The starting design is a nanobody aimed at a ToxN/AbiQ family toxin from a type III toxin-antitoxin system, and it has no well-defined position on that target. Every structure and effect described here comes from a prediction model, with no binding measured.

Target: MNALRIYRVTDHYIAFLHSRDSRVQFNKQTSRPYVGVVLHVGEFKYFVPMESPKPHHKKIKPGTHILKMDDGRLGLLGFNNMIPVRDDVLITFDIAEEPDADYSALLQKQAYFCNRNKSEIFGKAARTYYDVVNGKNKFLASISCDFKKLEKACKQFDLNR

Starting nanobody: QVQLQESGGGLVQAGGSLRLSCAASGSIARFQVMGWYRQAPGKQRELLASIFSGGYTNYADSVKDRFTISRDNAKNTVYLQINSLKPEDTAVYYCNSLRRGVGKEDEDYWGQGTQVTVSS

The two are predicted to dock like this:
Amino acid sequence: MNALRIYRVTDHYIAFLHSRDSRVQFNKQTSRPYVGVVLHVGEFKYFVPMESPKPHHKKIKPGTHILKMDDGRLGLLGFNNMIPVRDDVLITFDIAEEPDADYSALLQKQAYFCNRNKSEIFGKAARTYYDVVNGKNKFLASISCDFKKLEKACKQFDLNR
Amino acid sequence: QVQLQESGGGLVQAGGSLRLSCAASGSIARFQVMGWYRQAPGKQRELLASIFSGGYTNYADSVKDRFTISRDNAKNTVYLQINSLKPEDTAVYYCNSLRRGVGKEDEDYWGQGTQVTVSS
């Protein structure tokens, strides 16, 4: 059983994907964490952006495309913004080396939560992908990345350009 | 409450070098990631380099062979060494710091900028 891990993604790749689909989230100077691999589609591996808990999260309703981790106390996973990521643009980092003790503790709890809830995470990733790609939910599609377009972009991405 | 002060800009001939500094102030300057951006007239602000509290660095492809980001934690200062300067590097250079919020919004701070002008 593959463990879920927290990663970062290079700014170059994120900017490239964003230029193709504005629903790809900004990378915040490479600081935005992603959880993966949550879904395999052919050759593509999907990673979900993760958010720290924020005051406005209390107003976010539960849904298929979102997971409020520990009732939101550990933040959110936004499956509607998941992206295909290649290994050559992934950045690993050691959570224990994070010098902000509060943030390091949050990341550790998030990683633990994700690994205890893999079935739900995999299920939401798969359902979100299916519903968006097959047009099963117009609202969901309107707030989600265009996964097929991003898959094409992923194949076209050139590290050297 | 973080205030960022850039310095080290100026006029330089093509092929020259400058070292930009970004000093953080306030009660405690704790930043998870700091970065340097630039903005030329009529263009969007461009991320050039980032440095994380753990030492990981990231560079835009356009500058990775010429620019070097570093930090001095004792001085709460981040540096950008900019070498082999070209007229195309002429811009206002901005320092930015980001602290990811826990139970609060992210904190995103910007300096006022320092002008770099590269003459041919």

Residues are numbered sequentially along each chain, not by an antibody scheme. Mutations are always in the nanobody, and each variant is built on and compared with the incumbent, the best design so far.

## Variant 1: Positions 58 and 102

Asn58 to Lys in CDR2 comes with Val102 to Ile in CDR3, and predicted affinity rises. The nanobody now settles into a definite pose. Ile102 nestles against the target's Pro53, Asp102, Tyr103 and Leu106, while Lys58 only grazes its Thr30 and Ile91. Isoleucine's extra carbon may fill that largely nonpolar patch better, though neither mutation is tested alone. This variant becomes the incumbent.

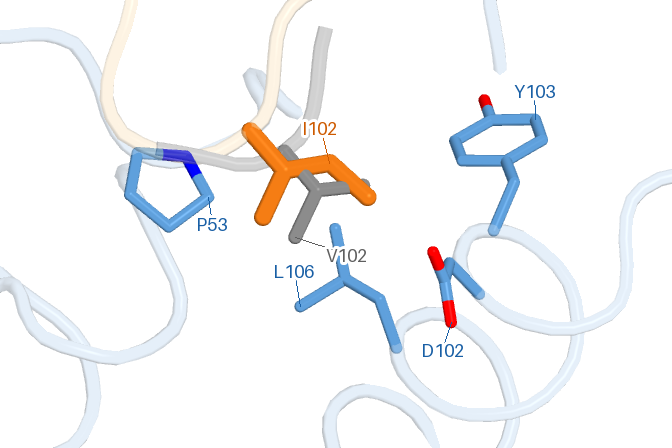
Val102 to Ile, with the old side chain in gray, the new one in orange and the target's Pro53, Asp102, Tyr103 and Leu106 in blue. These views use one predicted model apiece and draw its polar contacts as dashes; the text counts only contacts that most of the models share.

## Variant 2: Positions 50, 96 and 106

Ser50 to Asn in CDR2, with Asn96 to His and Asp106 to Ala in CDR3, is predicted to diminish binding sharply. No reliable pose remains. In the incumbent, Ser50 and Asn96 hydrogen-bond to the target's Gln29, and Asp106 forms salt bridges with its Lys28 and Lys54. Larger side chains may crowd Gln29, and alanine has no charge to offer the lysines.

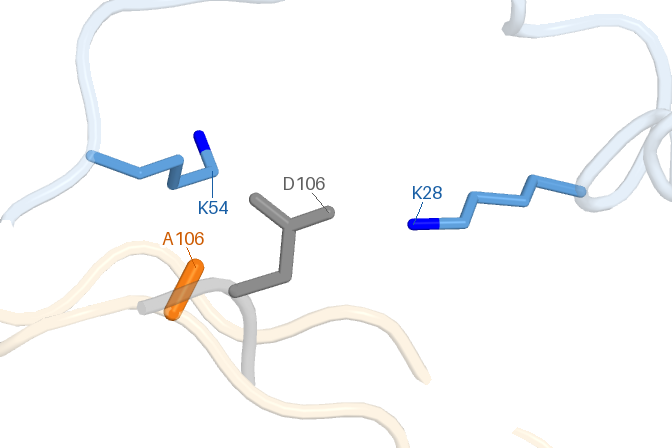
Asp106 to Ala beside the target's Lys28 and Lys54, with the variant laid onto the earlier pose.

## Variant 3: Positions 105 and 106

With Glu105 to Trp and Asp106 to Gln in CDR3, predicted affinity falls steeply. The model can no longer place the nanobody with confidence. Glu105 normally hydrogen-bonds to the target's His56, next to Asp106 and its lysine partners. Stripping two negative charges from a loop that faces basic residues is a plausible cause, as is tryptophan's bulk.

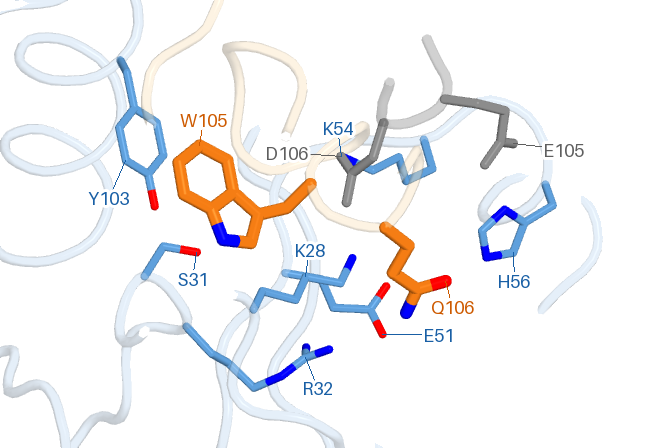
Glu105 to Trp and Asp106 to Gln, overlaid on the earlier pose near target residues including Lys28, Lys54 and His56.

## Variant 4: Positions 100, 101 and 102

CDR3 takes Arg100 to Phe, Gly101 to Arg and Ile102 to Val, and predicted affinity falls a long way. The pose becomes uncertain. The incumbent's Arg100, despite lying near the like-charged target Lys28, hydrogen-bonds to the target's Ser31 and Tyr103, which a phenylalanine side chain cannot do. Valine also trims the nonpolar contact at 102, and arginine stiffens a backbone that bonds to the target's Lys54. Any of these could contribute.

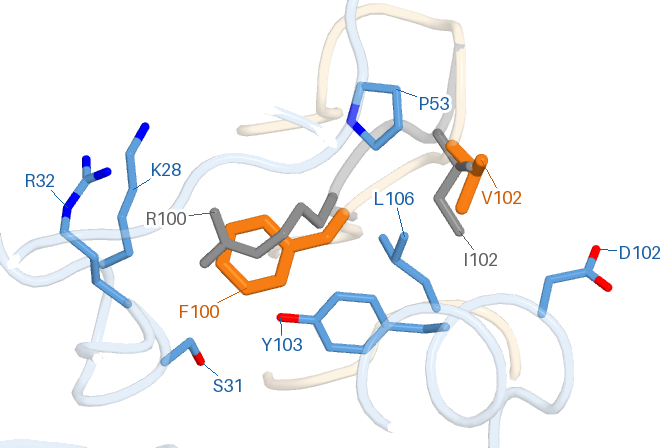
Arg100 to Phe and Ile102 to Val among target residues including Ser31, Pro53, Tyr103 and Leu106.

## Variant 5: Position 50

Ser50 to Val, alone in CDR2, is predicted to diminish binding greatly. Serine's hydrogen bond to the target's Gln29 goes, and so does any dependable pose. Valine is branched and lacks a hydroxyl. Together with the earlier asparagine variant, this suggests that the site needs a side chain both small and polar.

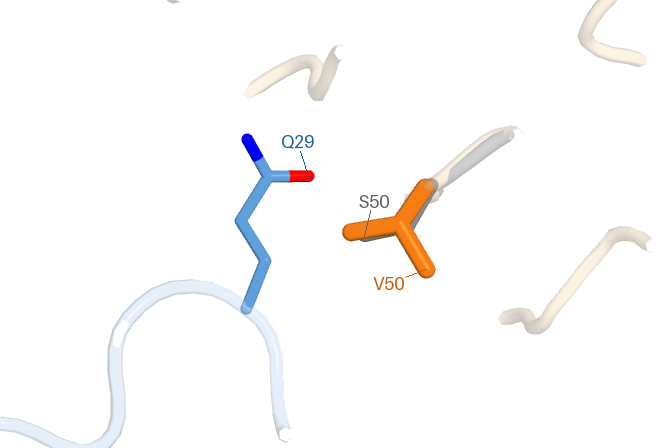
Ser50 to Val next to the target's Gln29, with the variant placed on the earlier pose.

## Variant 6: Positions 98, 101 and 103

Leu98 to Tyr, Gly101 to Arg and Gly103 to Asp arrive together in CDR3, and predicted affinity rises substantially. Leu98 rests on the target's Lys28, whereas the broader tyrosine also reaches Ser31. Positions 101 and 103 keep their backbone hydrogen bonds to the target's Lys54 and Pro53, so arginine at 101 can evidently be accommodated.

Nearby, the nanobody's Lys104 gains a backbone bond to Lys54, and its Asp108 takes over the Lys28 salt bridge from Asp106. Replacing two glycines may steady the loop, but the credit belongs to the set, which is carried forward.

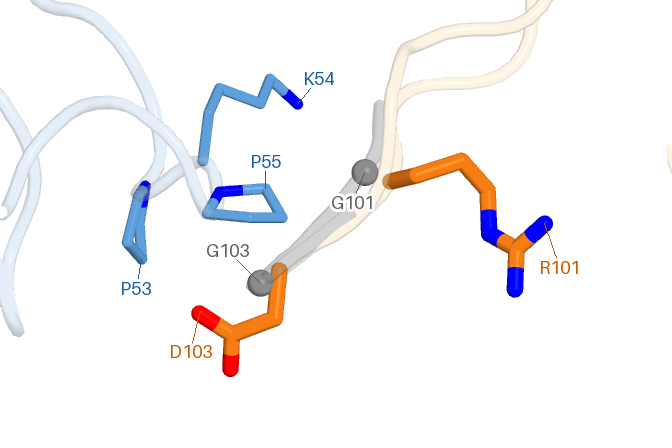
Gly101 to Arg and Gly103 to Asp alongside the target's Pro53, Lys54 and Pro55.

## Variant 7: Positions 52 and 54

Phe52 to Tyr and Gly54 to Ser, both in CDR2, are predicted to boost binding. The contacts do not show why: either ring only brushes the target's Gln29, and position 54 has no lasting contact before or after. Both mutations join the incumbent.

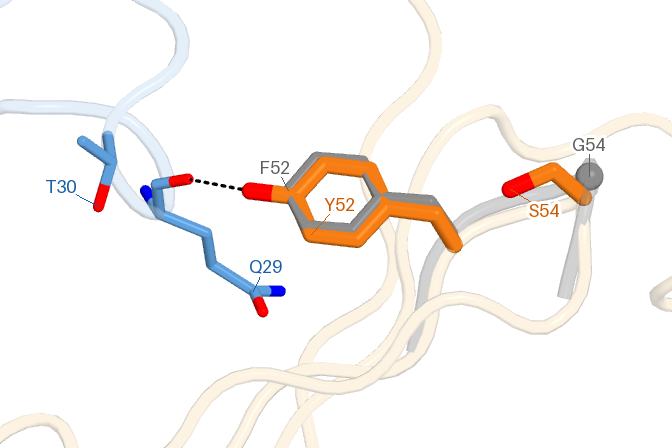
Phe52 to Tyr and Gly54 to Ser near the target's Gln29 and Thr30.

## Variant 8: Position 34

After Met34 to His in CDR1, predicted affinity rises. Histidine, like methionine, hardly meets the target's Gln29, so the effect is probably indirect. The nanobody's Lys58 gains a salt bridge with the target's Asp11 and a hydrogen bond to Thr30, while its Tyr37 and Asn96 give up backbone-mediated bonds with Gln29. A small shift in seating could explain that trade. His34 is kept.

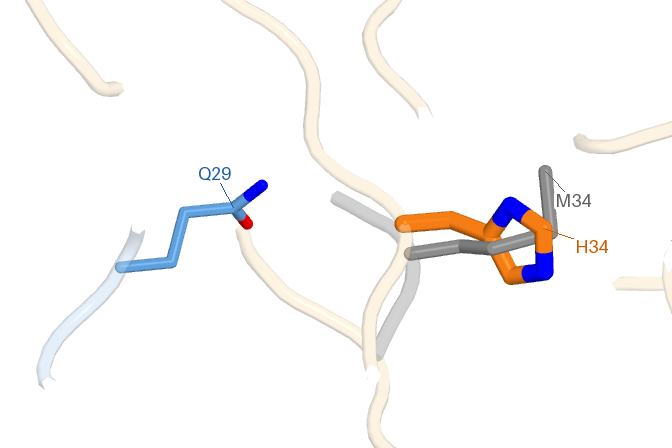
Met34 to His with the target's Gln29.

## Variant 9: Positions 96, 104 and 106

Combining Asn96 to Arg, Lys104 to Arg and Asp106 to Lys in CDR3 makes predicted affinity fall sharply. The model finds no convincing pose. Lys104 bonds to the target's Lys54 through its backbone, which arginine could also do. The likelier problems are a long arginine where Asn96 bonds to the target's Gln29, and a positive charge where Asp106 pairs with Lys54.

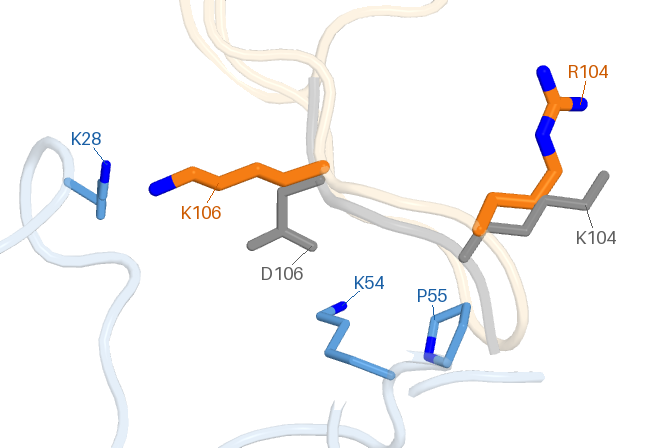
Lys104 to Arg and Asp106 to Lys, superposed on the earlier pose with the target's Lys28, Lys54 and Pro55.

## Variant 10: Positions 52, 58 and 96

Tyr52 to Ser and Lys58 to Gln in CDR2, plus Asn96 to Leu in CDR3, are predicted to diminish binding severely. The incumbent's Tyr52 hydrogen-bonds to the backbone of the target's Gln29, but serine only skims Arg8. Leu96 cannot reproduce asparagine's bond to Gln29, and Ser50 loses its bond too. Gln58 hydrogen-bonds to the target's Asp11 and Thr30 without the charge pairing.

The nanobody's Asp108 also lets go of the target's Lys28. New CDR1 contacts, including Gln32 with the target's Glu98 and Tyr103, apparently do not compensate.

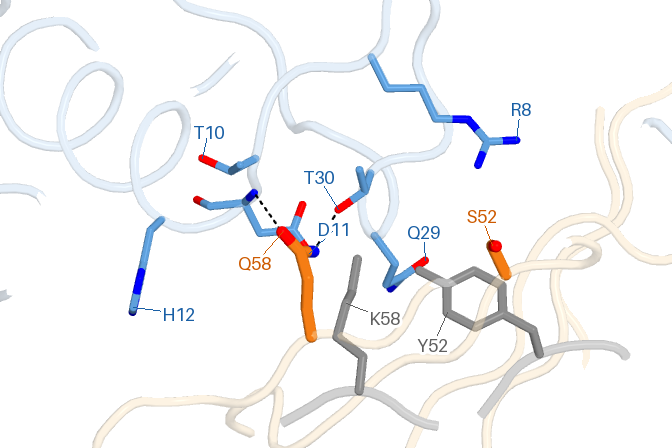
Lys58 to Gln and Tyr52 to Ser amid target residues including Arg8, Asp11, Gln29 and Thr30.

## Variant 11: Positions 58 and 104

Lys58 to Tyr in CDR2 is paired with Lys104 to Phe in CDR3. Predicted affinity falls heavily, and the placement becomes unreliable. Tyrosine cannot replace lysine's salt bridge with the target's Asp11 and may disturb the bond to Thr30. Since position 104 holds the target's Lys54 through its backbone, position 58 is the stronger suspect.

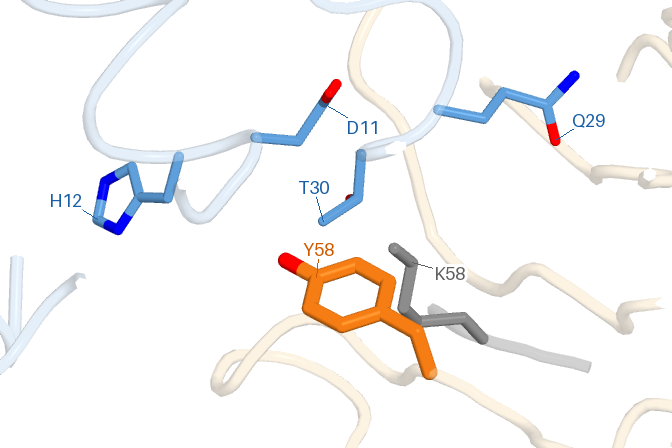
Lys58 to Tyr by the target's Asp11, His12, Gln29 and Thr30.

## Variant 12: Position 33

Val33 to Thr in CDR1 is predicted to diminish binding markedly. Threonine still lies against the target's Gln29, as valine does, and adds a hydrogen bond to it. The backbones of the nanobody's Gly35 and Asn96 also bond to Gln29. However, Tyr52 loses its bond to that residue, and Lys58 releases the target's Asp11 and Thr30. The extra polar contacts seem to come at the cost of CDR2's grip.

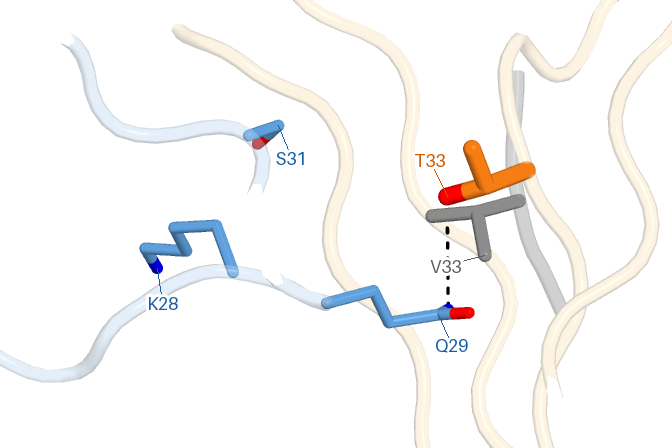
Val33 to Thr against the target's Lys28, Gln29 and Ser31.

## Variant 13: Positions 58 and 105

When Lys58 to Gln in CDR2 accompanies Glu105 to Leu in CDR3, predicted affinity falls far. Gln58 keeps a hydrogen bond to the target's Thr30 but has no salt bridge with Asp11. Leu105 makes no persistent contact, whereas glutamate bonds to the target's His56. Each mutation removes a charged contact, and their shares of the loss cannot be separated.

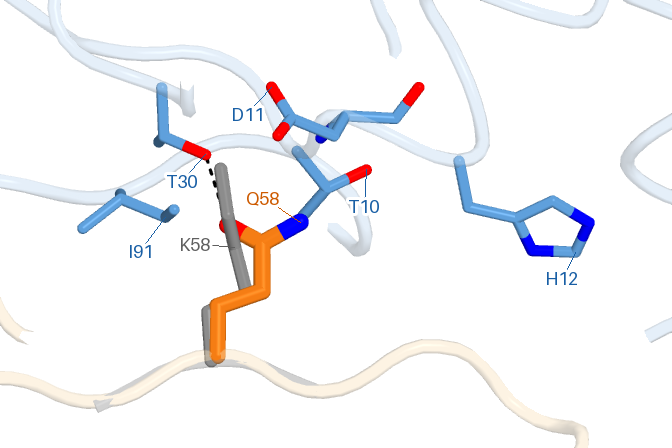
Lys58 to Gln near target residues including Asp11 and Thr30, with the earlier nanobody laid onto the new pose.

## Variant 14: Position 104

Lys104 to Tyr in CDR3 leaves predicted affinity essentially unchanged. The backbone hydrogen bond to the target's Lys54 survives, so the side chain seems to matter little. This supports the suspicion that position 58 drives the loss in variant 11. The incumbent keeps its lysine.

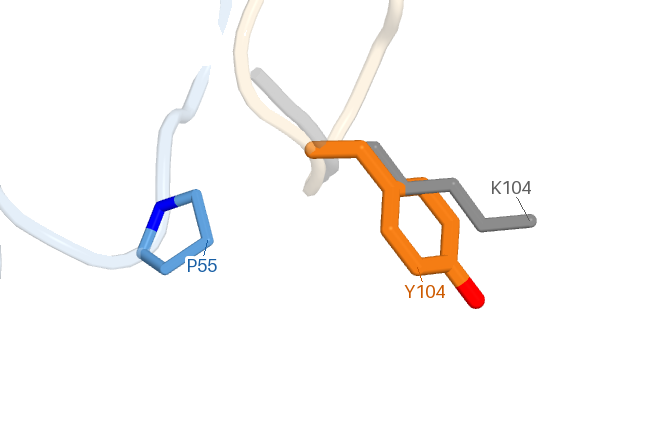
Lys104 to Tyr beside the target's Pro55.

## Variant 15: Position 98

With Tyr98 to Pro in CDR3, predicted affinity falls drastically. No trustworthy pose emerges. Proline removes the ring that covers the target's Lys28 and Ser31. Leucine supports a pose here in earlier designs, so proline's short reach or constrained backbone probably matters beyond the loss of aromaticity.

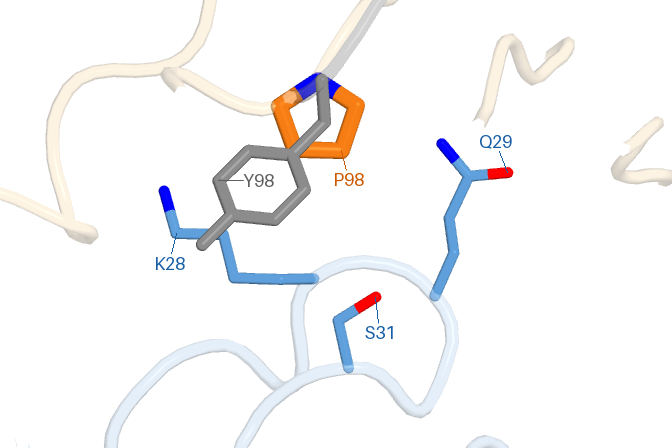
Tyr98 to Pro, set on the earlier pose with the target's Lys28, Gln29 and Ser31.

## Variant 16: Position 105

Glu105 to Thr in CDR3 is predicted to diminish binding. The hydrogen bond to the target's His56 disappears, and threonine makes only glancing contact with Lys54 and Pro55. Like the tryptophan and leucine variants, this fits a preference for a long, acidic side chain.

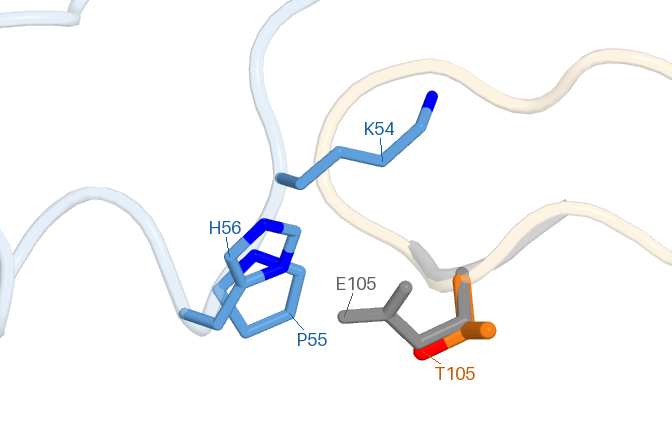
Glu105 to Thr near the target's Lys54, Pro55 and His56.

## The final design

Variant 8 is the best overall, with a confidently modelled interface and a predicted affinity far above the start. It carries His34, Tyr52, Ser54, Lys58, Tyr98, Arg101, Ile102 and Asp103.

Final nanobody: QVQLQESGGGLVQAGGSLRLSCAASGSIARFQVHGWYRQAPGKQRELLASIYSSGYTKYADSVKDRFTISRDNAKNTVYLQINSLKPEDTAVYYCNSYRRRIDKEDEDYWGQGTQVTVSS

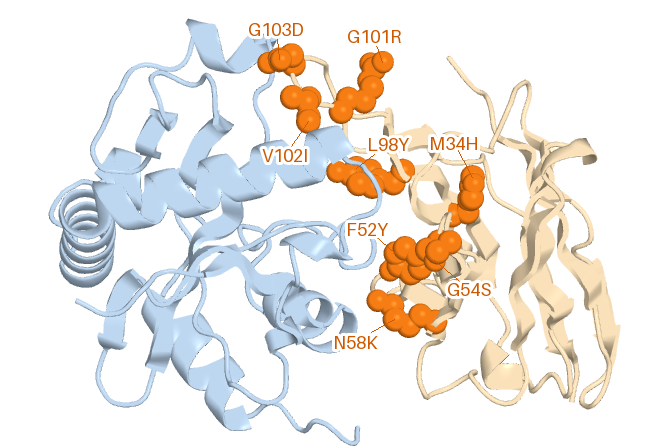
The whole final complex, with the target in pale blue, the nanobody in pale orange and side chains that differ from the start as orange spheres.

The predictions favor a nanobody that closely surrounds the target's loop from Lys28 to Ser31. Around Gln29, that means a small hydroxyl at 50, hydrogen bonds from Asn96 and Tyr52, and packing from Val33 and the framework's Tyr37 and Leu47. A broad side chain at 98 covers Lys28 and Ser31, while a positive one at 58 pairs with the target's Asp11.

In CDR3, they favor Arg100 bonding to the target's Ser31 and Tyr103, and a nonpolar Ile102 against its Pro53, Tyr103 and Leu106. Positions 101, 103 and 104 hold the target's Pro53 and Lys54 by backbone bonds, leaving some freedom of side chain, most clearly at 104. Acidic residues at 105, 106 and 108 suit the target's His56, Lys54 and Lys28, respectively.

The clearest changes to avoid, each tested alone, are valine at 50, threonine at 33 or 105, and proline at 98. Combined mutations also argue, less directly, against losing the charge at 58 or 106, replacing Asn96 or Arg100, or crowding the target's Gln29.